Q: The target is a DUF7343 domain-containing protein from Thermoprotei, and the sequence here may be only one domain of it. The binder is a nanobody, with residues numbered sequentially along the chain.
Target sequence: MQRLFLNFVAKGKGEIILEEAPLLDDKDKQILEVIRKFGGEVAQTIVVKYTGLPKSTISRKIRKLEKMGYIKVIRKGRINILKIVKEEE
Starting nanobody sequence: QVQLQESGGGLVQAGGSLRLSCVASGRISSDSLTVWFRQAPGKERKFVAAIDGEDTQYAESVKGRFTISRDNAKNTVHLQMNSLKPEDTAVYYCHSIDDDTGNKYWGKGTQVTVSS

A model of the two together, with the target as the first chain:
């Protein structure tokens, strides 16, 4: 159970109302769960197929999860490998 | 409606080889994701290998020993298992996601038993 107070966290420089950053939503958790099913490391294209989510949604979620420190994106040739580096609580 | 059927399991001595097959009984796209999972008694189902078009991925514990491949003419995905170890003993399940429909299918499993 996690709360997102308000997405207006950046109202102005230096006057940001400190609210907890958006926590993992259901789609973020779904992506992490798929990666775990594949042993903690899996191709991004497999995550797209397994979740059924649009490629654009997966791309945005992957960037979010990497910025939050949950995964690392590893380029191998022309594919992205997603690796869990932080366990969700 | 697609049904998956695994075959090729059995009893084999350590160091031996087996070739598993997963045959789809209906139309499934040639770019469908197919995954092998395995489940030892009392354990949760674990990833073994996946094929997505021409791309393959393997669990670390089987890299270099197992090879996944697809024969689209026969609507079949194979898992070649070499250098088998007792810890490879499990029921092996085939799982596919049809790229065209998004529908997910599971086979009933095939037993692999590796004796020392």
């Amino acid at each position: 159970m996690q709360r997102l107070f308000l997405n207006f966290v950046a109202k102005g420089k230096g006057e940001i109302i400190l609210e907890e950053a958006p926590l993992l939503d259901d789609k973020d958790k779904q992506i992490l769960e798929v990666i775990r099913k594949f042993g903690g490391e899996v191709a991004q294209t497999i995550v797209v197929k397994y979740t059924g989510l649009p490629k654009s949604t997966i791309s945005r979620k992957i960037r979010k999860l990497e910025k939050m420190g949950y995964i690392k994106v590893i380029r191998k040739g022309r594919i992205n490998i997603l690796k869990i580096v932080k366990e969700e609580e | 409606q697609v049904q998956l059927q695994e075959s090729g399991g059995g009893l084999v001595q350590a160091g031996g080889s087996l070739r598993l097959s997963c045959v789809a009984s209906g139309r499934i796209s040639s770019d469908s994701l197919t995954v092998w999972f395995r489940q030892a008694p009392g354990k949760e189902r674990k990833f073994v290998a996946a094929i997505d078009g021409e791309d393959t991925q393997y669990a670390e514990s089987v890299k270099g020993r197992f090879t996944i491949s697809r024969d689209n003419a026969k609507n079949t995905v194979h898992l070649q298992m070499n250098s088998l170890k007792p810890e490879d003993t499990a029921v092996y399940y085939c799982h596919s996601i049809d790229d065209d429909t998004g529908n997910k299918y599971w086979g009933k499993g095939t037993q692999v038993t590796v004796s020392s």
Where on the target does the nanobody sit?

A: It covers a mostly nonpolar patch with a positive charge in it. Target helices supply Lys37, Phe38, Thr45, Ile46, Lys49 and Tyr50, strands supply Glu41, Val42, Ala43, Ile79 and Ile81, and Gly39 lies in a loop. In the binder, CDR1 places Leu33 against the target's Ile46 and Lys49, and Val35 against its Phe38. In CDR2, Asp52 pairs with Lys49 and Gln57 hydrogen-bonds to the target backbone. In CDR3, His95, Ile97 and Lys104 meet Tyr50, while Asp99 also pairs with Lys49. All of these structures and effects are computed, and no experiment has confirmed them.

Q: Start with CDR1. How does Leu33 to Ala alter the way the binder recognises the target?

A: Predicted recognition worsens, so the parent sequence stays as it is. Leu33 rests on the target's Ile46 and Lys49; with Ala33 the model finds no placement it can trust. Ala is probably too small to fill the space against Ile46.

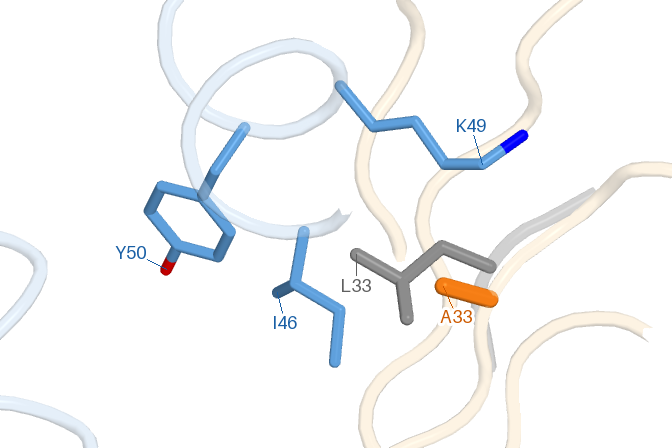
Leu33 to Ala beside the target's Ile46, Lys49 and Tyr50, with the old side chain in gray, the new one in orange and the target in blue. Throughout, dashed lines are the polar contacts of just the one model drawn; the text goes by what most predictions agree on, which may be fewer bonds.

Q: The next round combines Leu33 to Asp, Val35 to Asp, Asp52 to Gln and Asp99 to Tyr. Does this set compromise binding relative to the parent sequence?

A: Yes, by a large margin in the predictions, and the parent sequence is kept. Leu33 and Val35 give nonpolar contact with the target's Ile46 and Phe38, while Asp52 and Asp99 each pair with Lys49. No dependable pose remains to show what replaces them. Acids facing nonpolar residues and the loss of both charge pairs probably hurt, but the round cannot separate them.

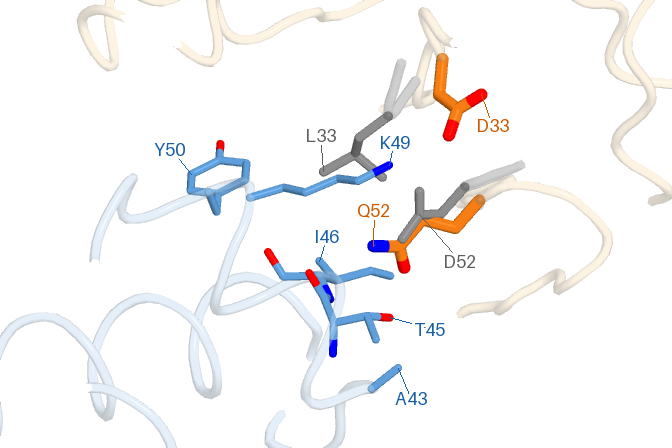
Leu33 to Asp and Asp52 to Gln, laid onto the earlier design's pose near the target's Ala43, Thr45, Ile46, Lys49 and Tyr50.

Q: Now Leu33 to Gln, Ile97 to Leu, Asp99 to Glu and Lys104 to Asp, together. Is this a set I'd regret ordering, binding-wise?

A: Not really; predicted binding is about the same, and the parent sequence does not change. The binder adopts a different pose, though. Gln33 packs on and hydrogen-bonds to the target's Thr45, and Leu97 moves from Tyr50 to Thr45. Glu99 pairs with Lys55 instead of Lys49, which Asp104 now takes up while also hydrogen-bonding to Tyr50. The new polar and charged contacts may offset the old ones, but this says little about each mutation in the original pose.

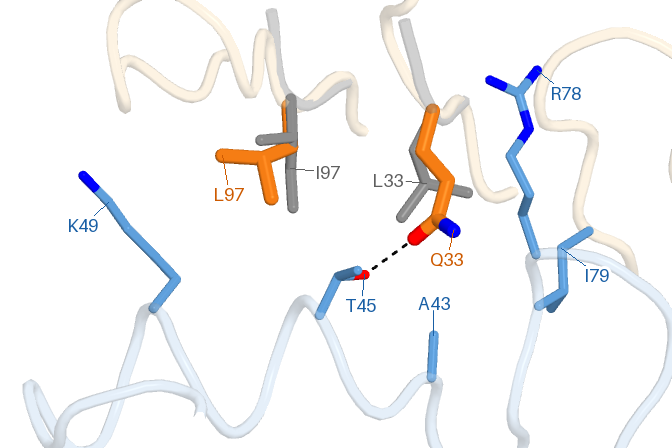
Leu33 to Gln and Ile97 to Leu near the target's Ala43, Thr45, Lys49, Arg78 and Ile79, with the old binder laid onto the new pose.

Q: Can you please tell me, is the variant with Ser30 to Asp, Leu33 to Ile, Gln57 to Ser and Lys104 to Asp better, worse, or the same as the parent sequence for binding the target?

A: Far worse, as predicted, so none of these is carried forward. Ser30 has no steady contact to lose. Leu33 packs on the target's Ile46 and Lys49, Gln57 packs on Val42 and hydrogen-bonds to the backbone of Glu41 and Ala43, and Lys104 hydrogen-bonds to the backbone of Tyr50. The variant gives no reliable pose. Ser57 is shorter than Gln and may not reach the same partners, but the blame cannot be divided.

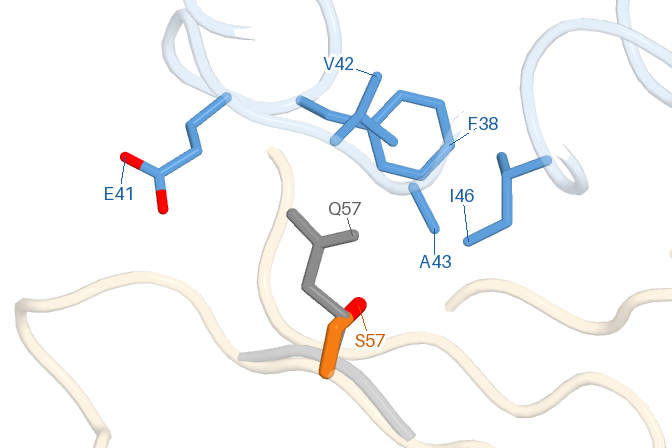
Gln57 to Ser, laid onto the earlier design's pose near the target's Phe38, Glu41, Val42, Ala43 and Ile46.

Q: Take that CDR2 position alone. How does Gln57 to Gly alter the way the binder recognises the target?

A: Predicted recognition worsens, and Gln57 stays in the parent sequence. Gln57 hydrogen-bonds to the target backbone at Glu41 and Ala43 and packs on Val42. Gly has no side chain to do either, which probably explains the loss; the model cannot place the variant with confidence.

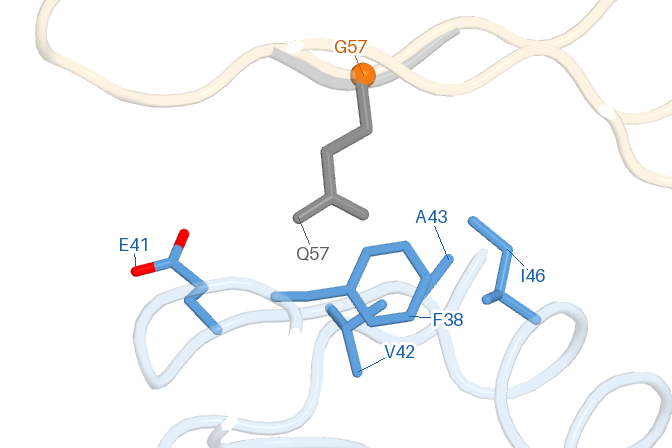
Gln57 to Gly, laid onto the earlier design's pose near the target's Phe38, Glu41, Val42, Ala43 and Ile46.

Q: In CDR3, does Ile97 to Val compromise binding relative to the parent sequence?

A: No, it's a predicted improvement, and Val97 joins the parent sequence. Both side chains pack on the target's Tyr50. With the slightly smaller Val, the binder's Lys104 also packs on Tyr50 while keeping its hydrogen bond there, and that added contact may account for the gain.

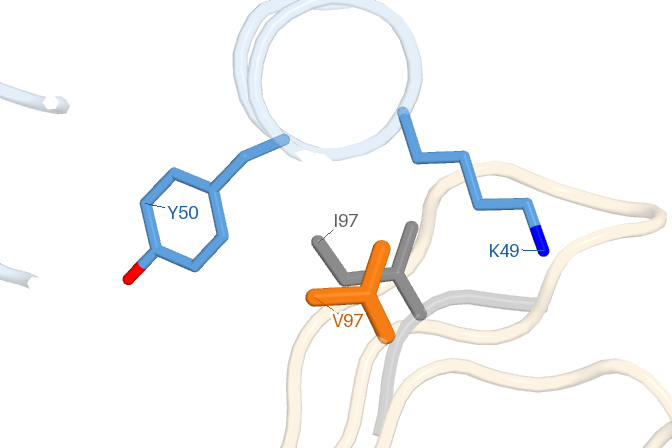
Ile97 to Val beside the target's Lys49 and Tyr50.

Q: Then Lys104 itself, also in CDR3. Is Lys104 to Gln something I'd regret ordering, binding-wise?

A: Probably; predicted binding gets far worse, so Lys104 is retained. Its side chain hydrogen-bonds to the backbone of the target's Tyr50 and packs on that residue, whereas Gln104 has only marginal contact. Gln is shorter and uncharged, so it likely cannot replace Lys here. Leu33 gains packing on Lys49 and Tyr50, but that does not rescue the design.

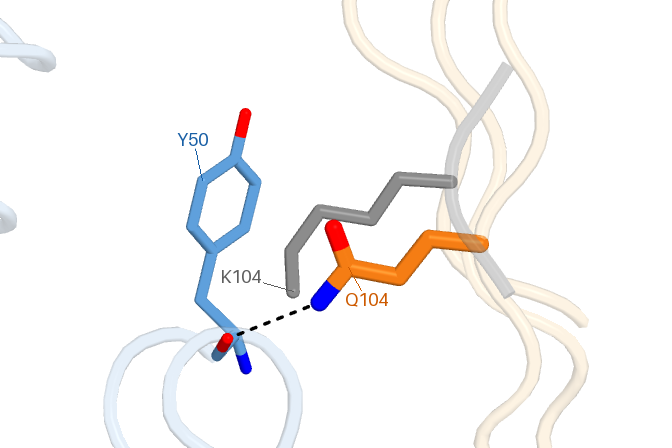
Lys104 to Gln beside the target's Tyr50.

Q: Can you please tell me, is the Asp55 to Tyr variant, changed in CDR2, better, worse, or the same as the parent sequence for binding the target?

A: Better, according to the prediction, and Tyr55 is carried forward. Asp55 makes only slight contact with the target's Ile79. Tyr55 packs across Ala43, Ile46 and Ile79, a nonpolar surface that an aromatic ring probably suits better than an acid does.

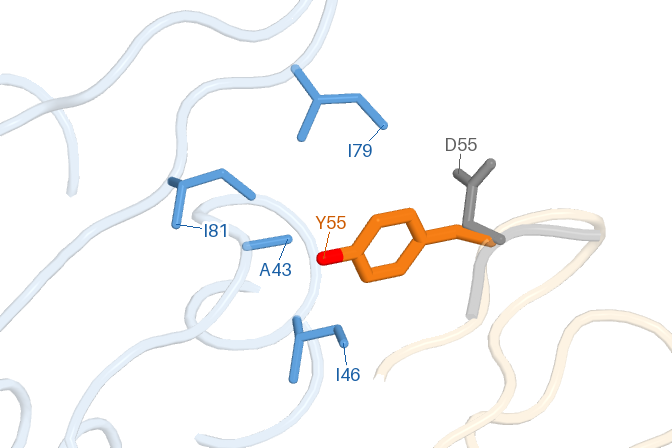
Asp55 to Tyr near the target's Ala43, Ile46, Ile79 and Ile81.

Q: Back to position 57. How does Gln57 to Ile alter the way the binder recognises the target?

A: Predicted recognition worsens greatly, and the parent sequence keeps Gln57. Ile57 still packs on the target's Val42 and adds Ile46, but the hydrogen bond to the backbone of Glu41 disappears. A purely nonpolar side chain cannot make that bond, and the extra packing does not seem to compensate.

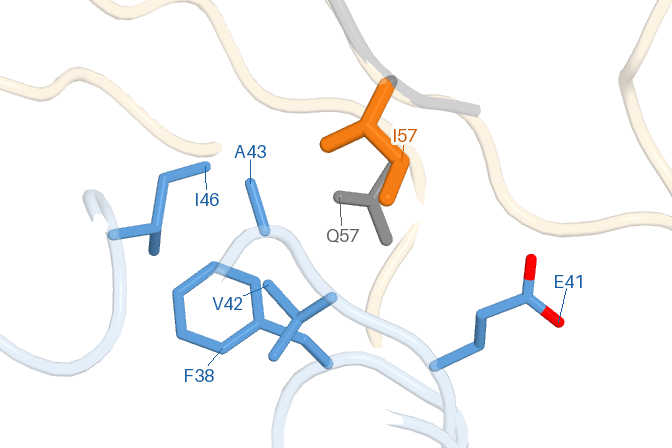
Gln57 to Ile near the target's Phe38, Glu41, Val42, Ala43 and Ile46.

Q: Does Asp52 to Glu, also in CDR2, compromise binding relative to the parent sequence?

A: Yes, the predicted loss is large, so Asp52 remains. Yet Glu52 keeps the packing and the salt bridge with the target's Lys49, and even adds a hydrogen bond to Thr45. The contacts do not explain this result.

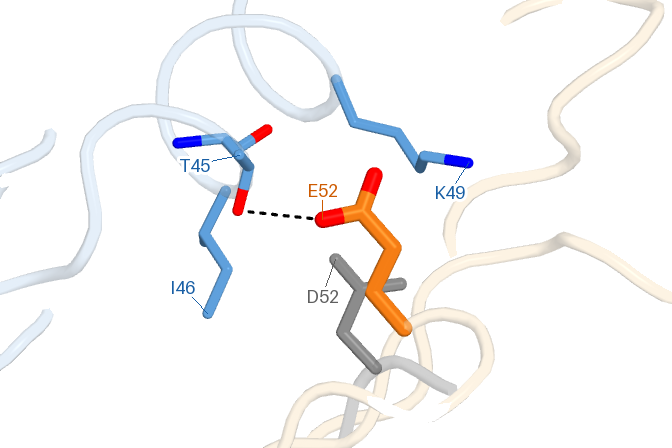
Asp52 to Glu near the target's Thr45, Ile46 and Lys49.

Q: Is Asp52 to Ser something I'd regret ordering, binding-wise?

A: Not really; predicted binding is about the same, and the parent sequence still carries Asp52. The salt bridge with the target's Lys49 gives way to a hydrogen bond from Ser52, and Leu33 gains packing on Tyr50. Asp99 still pairs with Lys49, which may be why losing one charge here costs little.

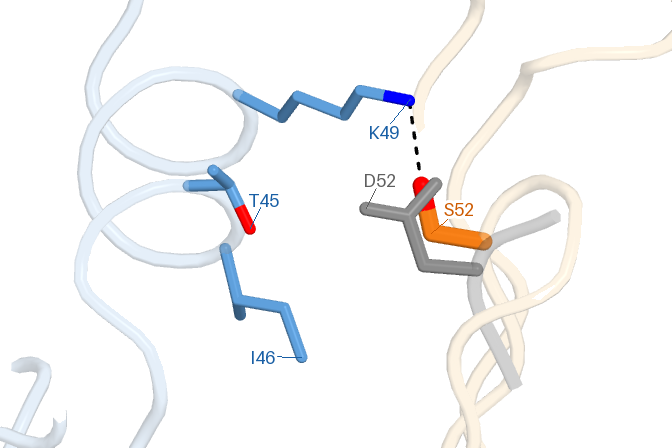
Asp52 to Ser near the target's Thr45, Ile46 and Lys49.

Q: Can you please tell me, is the variant with Asp31 to Asn, Asp52 to Leu, Glu54 to Gly and Tyr55 to Leu better, worse, or the same as the parent sequence for binding the target?

A: Better, the model predicts, and all these mutations enter the parent sequence. Asp31 loses its backbone hydrogen bond to the target's Lys49, and position 54 has no steady contact before or after. Leu52 gives up the salt bridge but packs on Thr45, Ile46 and Lys49. Leu55 rests on Ile46 alone, where Tyr55 also reached Ala43 and Ile79. Nearby, Leu33 gains Tyr50, Ala50 gains Phe38 and Gln57 gains Ile46. More nonpolar packing may outweigh the lost polar contacts, though no single mutation can take the credit.

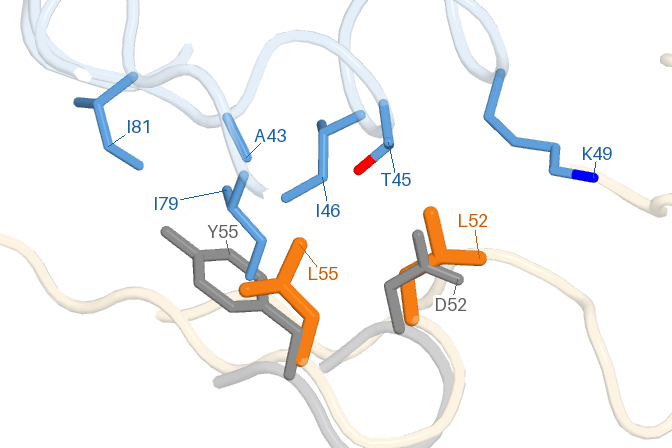
Asp52 to Leu and Tyr55 to Leu near the target's Ala43, Thr45, Ile46, Lys49, Ile79 and Ile81.

Q: From there, how do Asn31 to Leu, Leu33 to Tyr, Leu52 to Tyr and Leu55 to Phe, made together, alter the way the binder recognises the target?

A: Predicted recognition worsens greatly, and the parent sequence is unchanged. The pose shifts. Tyr33 leaves the target's Lys49 and Tyr50 for Phe38 and Val42, keeping Ile46. Tyr52 moves to Ala43, Ile79 and Thr45, Phe55 packs on Ile81, and Leu31 finds no steady partner. Gln57 loses its hydrogen bond to Ala43. The larger aromatic side chains may not fit the earlier arrangement, but their effects cannot be separated.

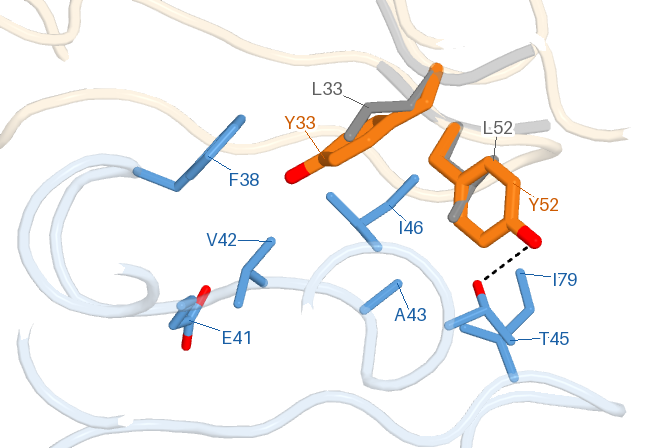
Leu33 to Tyr and Leu52 to Tyr near the target's Phe38, Glu41, Val42, Ala43, Thr45, Ile46 and Ile79, with the old binder laid onto the new pose.

Q: Does the set Leu33 to Asp, Leu55 to Pro, Asp99 to Gly and Lys104 to Glu compromise binding relative to the parent sequence?

A: Yes, and the predicted drop is large; nothing is carried forward. The changes remove Leu packing at 33 and 55, the Asp99 salt bridge with the target's Lys49, and Lys104's contacts with Tyr50. The model offers no trustworthy pose. Losing both nonpolar and charged partners is a likely cause, with no way to rank them.

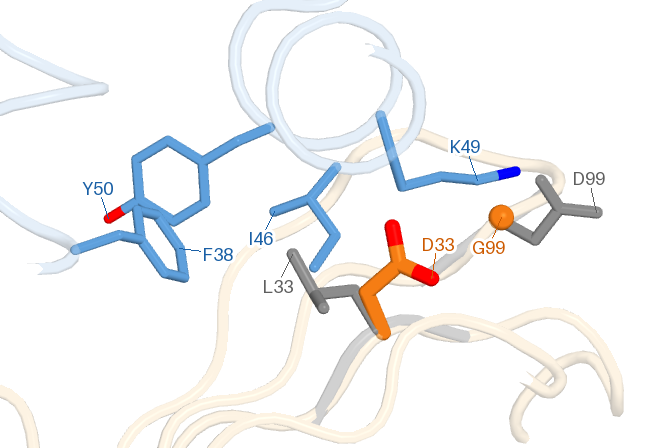
Leu33 to Asp and Asp99 to Gly, laid onto the earlier design's pose near the target's Phe38, Ile46, Lys49 and Tyr50.

Q: Is His95 to Trp, in CDR3, something I'd regret ordering, binding-wise?

A: Probably; predicted binding gets worse, so His95 stays. His95 both packs on and hydrogen-bonds to the target's Tyr50, while Trp95 only packs. Val97 and Lys104 also lose their contacts with Tyr50. The bulkier Trp may be displacing these neighbours.

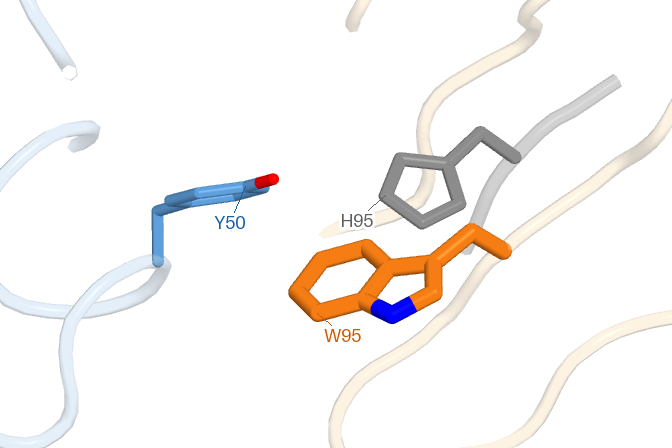
His95 to Trp beside the target's Tyr50.

Q: Can you please tell me, is the variant with Asn31 to Lys, Leu52 to Gly, Leu55 to Ile and Lys104 to Gln better, worse, or the same as the parent sequence for binding the target?

A: Far worse, in the prediction, and the parent sequence stands. Lys31 touches the target's Lys49 as lightly as Asn31 does, and Ile55 still packs on Ile46. Gly52 loses the packing on Thr45 and Ile46, and Gln104 loses the hydrogen bond to Tyr50. Lys104 to Gln is also harmful alone in an earlier parent, so it probably contributes, but its share here is unknown.

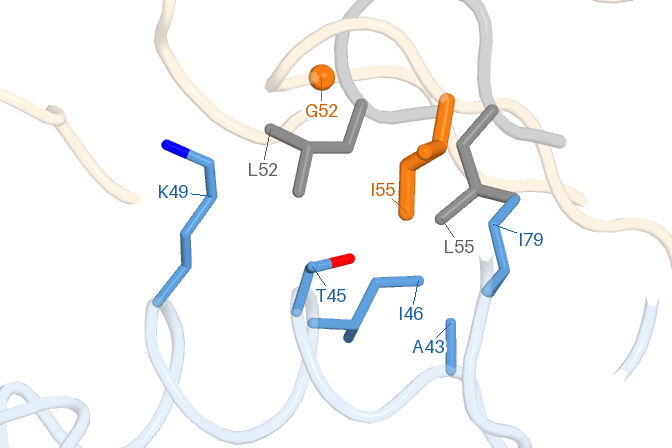
Leu52 to Gly and Leu55 to Ile near the target's Ala43, Thr45, Ile46, Lys49 and Ile79.

Q: How do Leu33 to Gly, Val35 to Leu, Ala50 to Met and Leu55 to Phe, as a set, alter the way the binder recognises the target?

A: Predicted recognition worsens greatly, and the parent sequence keeps all four residues. Leu33 packs on the target's Ile46, Lys49 and Tyr50, Val35 and Ala50 on Phe38, and Leu55 on Ile46. No confident arrangement replaces these contacts. Gly33 has no side chain to pack, a likely part of the loss; the other contributions stay unresolved.

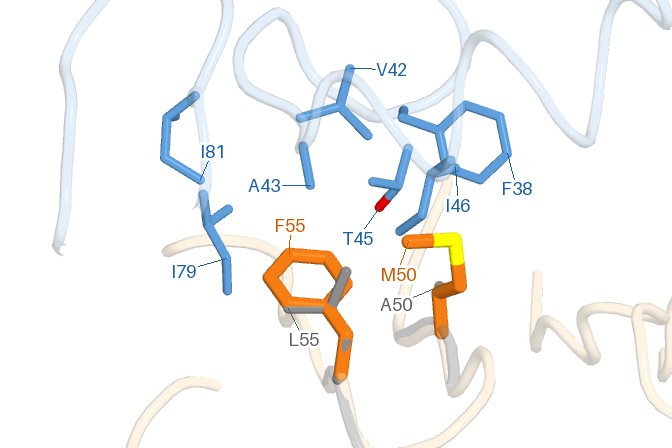
Ala50 to Met and Leu55 to Phe, laid onto the earlier design's pose near the target's Phe38, Val42, Ala43, Thr45, Ile46, Ile79 and Ile81.

Q: Does Val35 to Ile, in CDR1, compromise binding relative to the parent sequence?

A: No, it matches it in the prediction, and Val35 is kept. Ile35 still packs on the target's Phe38 and adds Tyr50, while Leu52 loses Thr45. The gain and the loss may roughly cancel.

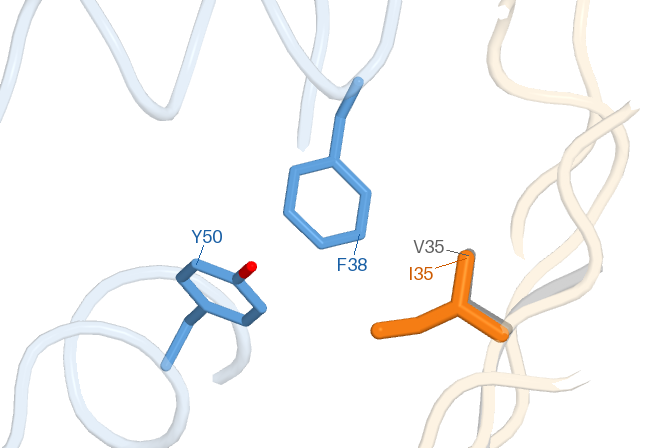
Val35 to Ile beside the target's Phe38 and Tyr50.

Q: Which design is the overall best, then?

A: It is the parent sequence that includes Asp31 to Asn, Asp52 to Leu, Glu54 to Gly, Asp55 to Leu (by way of Tyr) and Ile97 to Val. It is predicted to be far better than the start, with a confidently modelled interface.
Final nanobody sequence: QVQLQESGGGLVQAGGSLRLSCVASGRISSNSLTVWFRQAPGKERKFVAAILGGLTQYAESVKGRFTISRDNAKNTVHLQMNSLKPEDTAVYYCHSVDDDTGNKYWGKGTQVTVSS

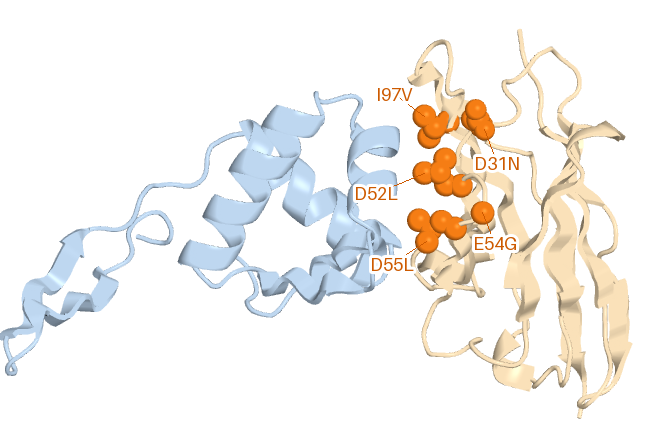
The whole final complex, with the target in pale blue, the binder in pale orange and the side chains that differ from the start as orange spheres.

Q: What does this target want from a binder?

A: The predictions favor nonpolar side chains over the target's Phe38 and Ile46, anchored by selective polar contacts. At 33, Leu is the best supported: Ala alone is worse, and Gln holds level only in a combined set with another pose. At 35, Val and Ile perform alike against Phe38. At 55, Tyr beats Asp; Leu follows within a successful set, so its own effect is unproven.

Position 57 needs Gln, which combines packing near Val42 with a hydrogen bond to the target backbone; Gly and Ile each fail alone. Around Tyr50, the predictions favor His95, Val97 and Lys104. Avoid Trp at 95 and Gln at 104.

For Lys49, an acid at 99 looks useful, though no mutation there is tested alone. Position 52 is less simple: Ser matches Asp, Leu succeeds in company, and Glu does badly despite keeping the salt bridge. A preserved contact is therefore no guarantee. Acids at 33 appear only in sets that fare far worse, so they are best avoided, with the caution that their separate effect is unknown.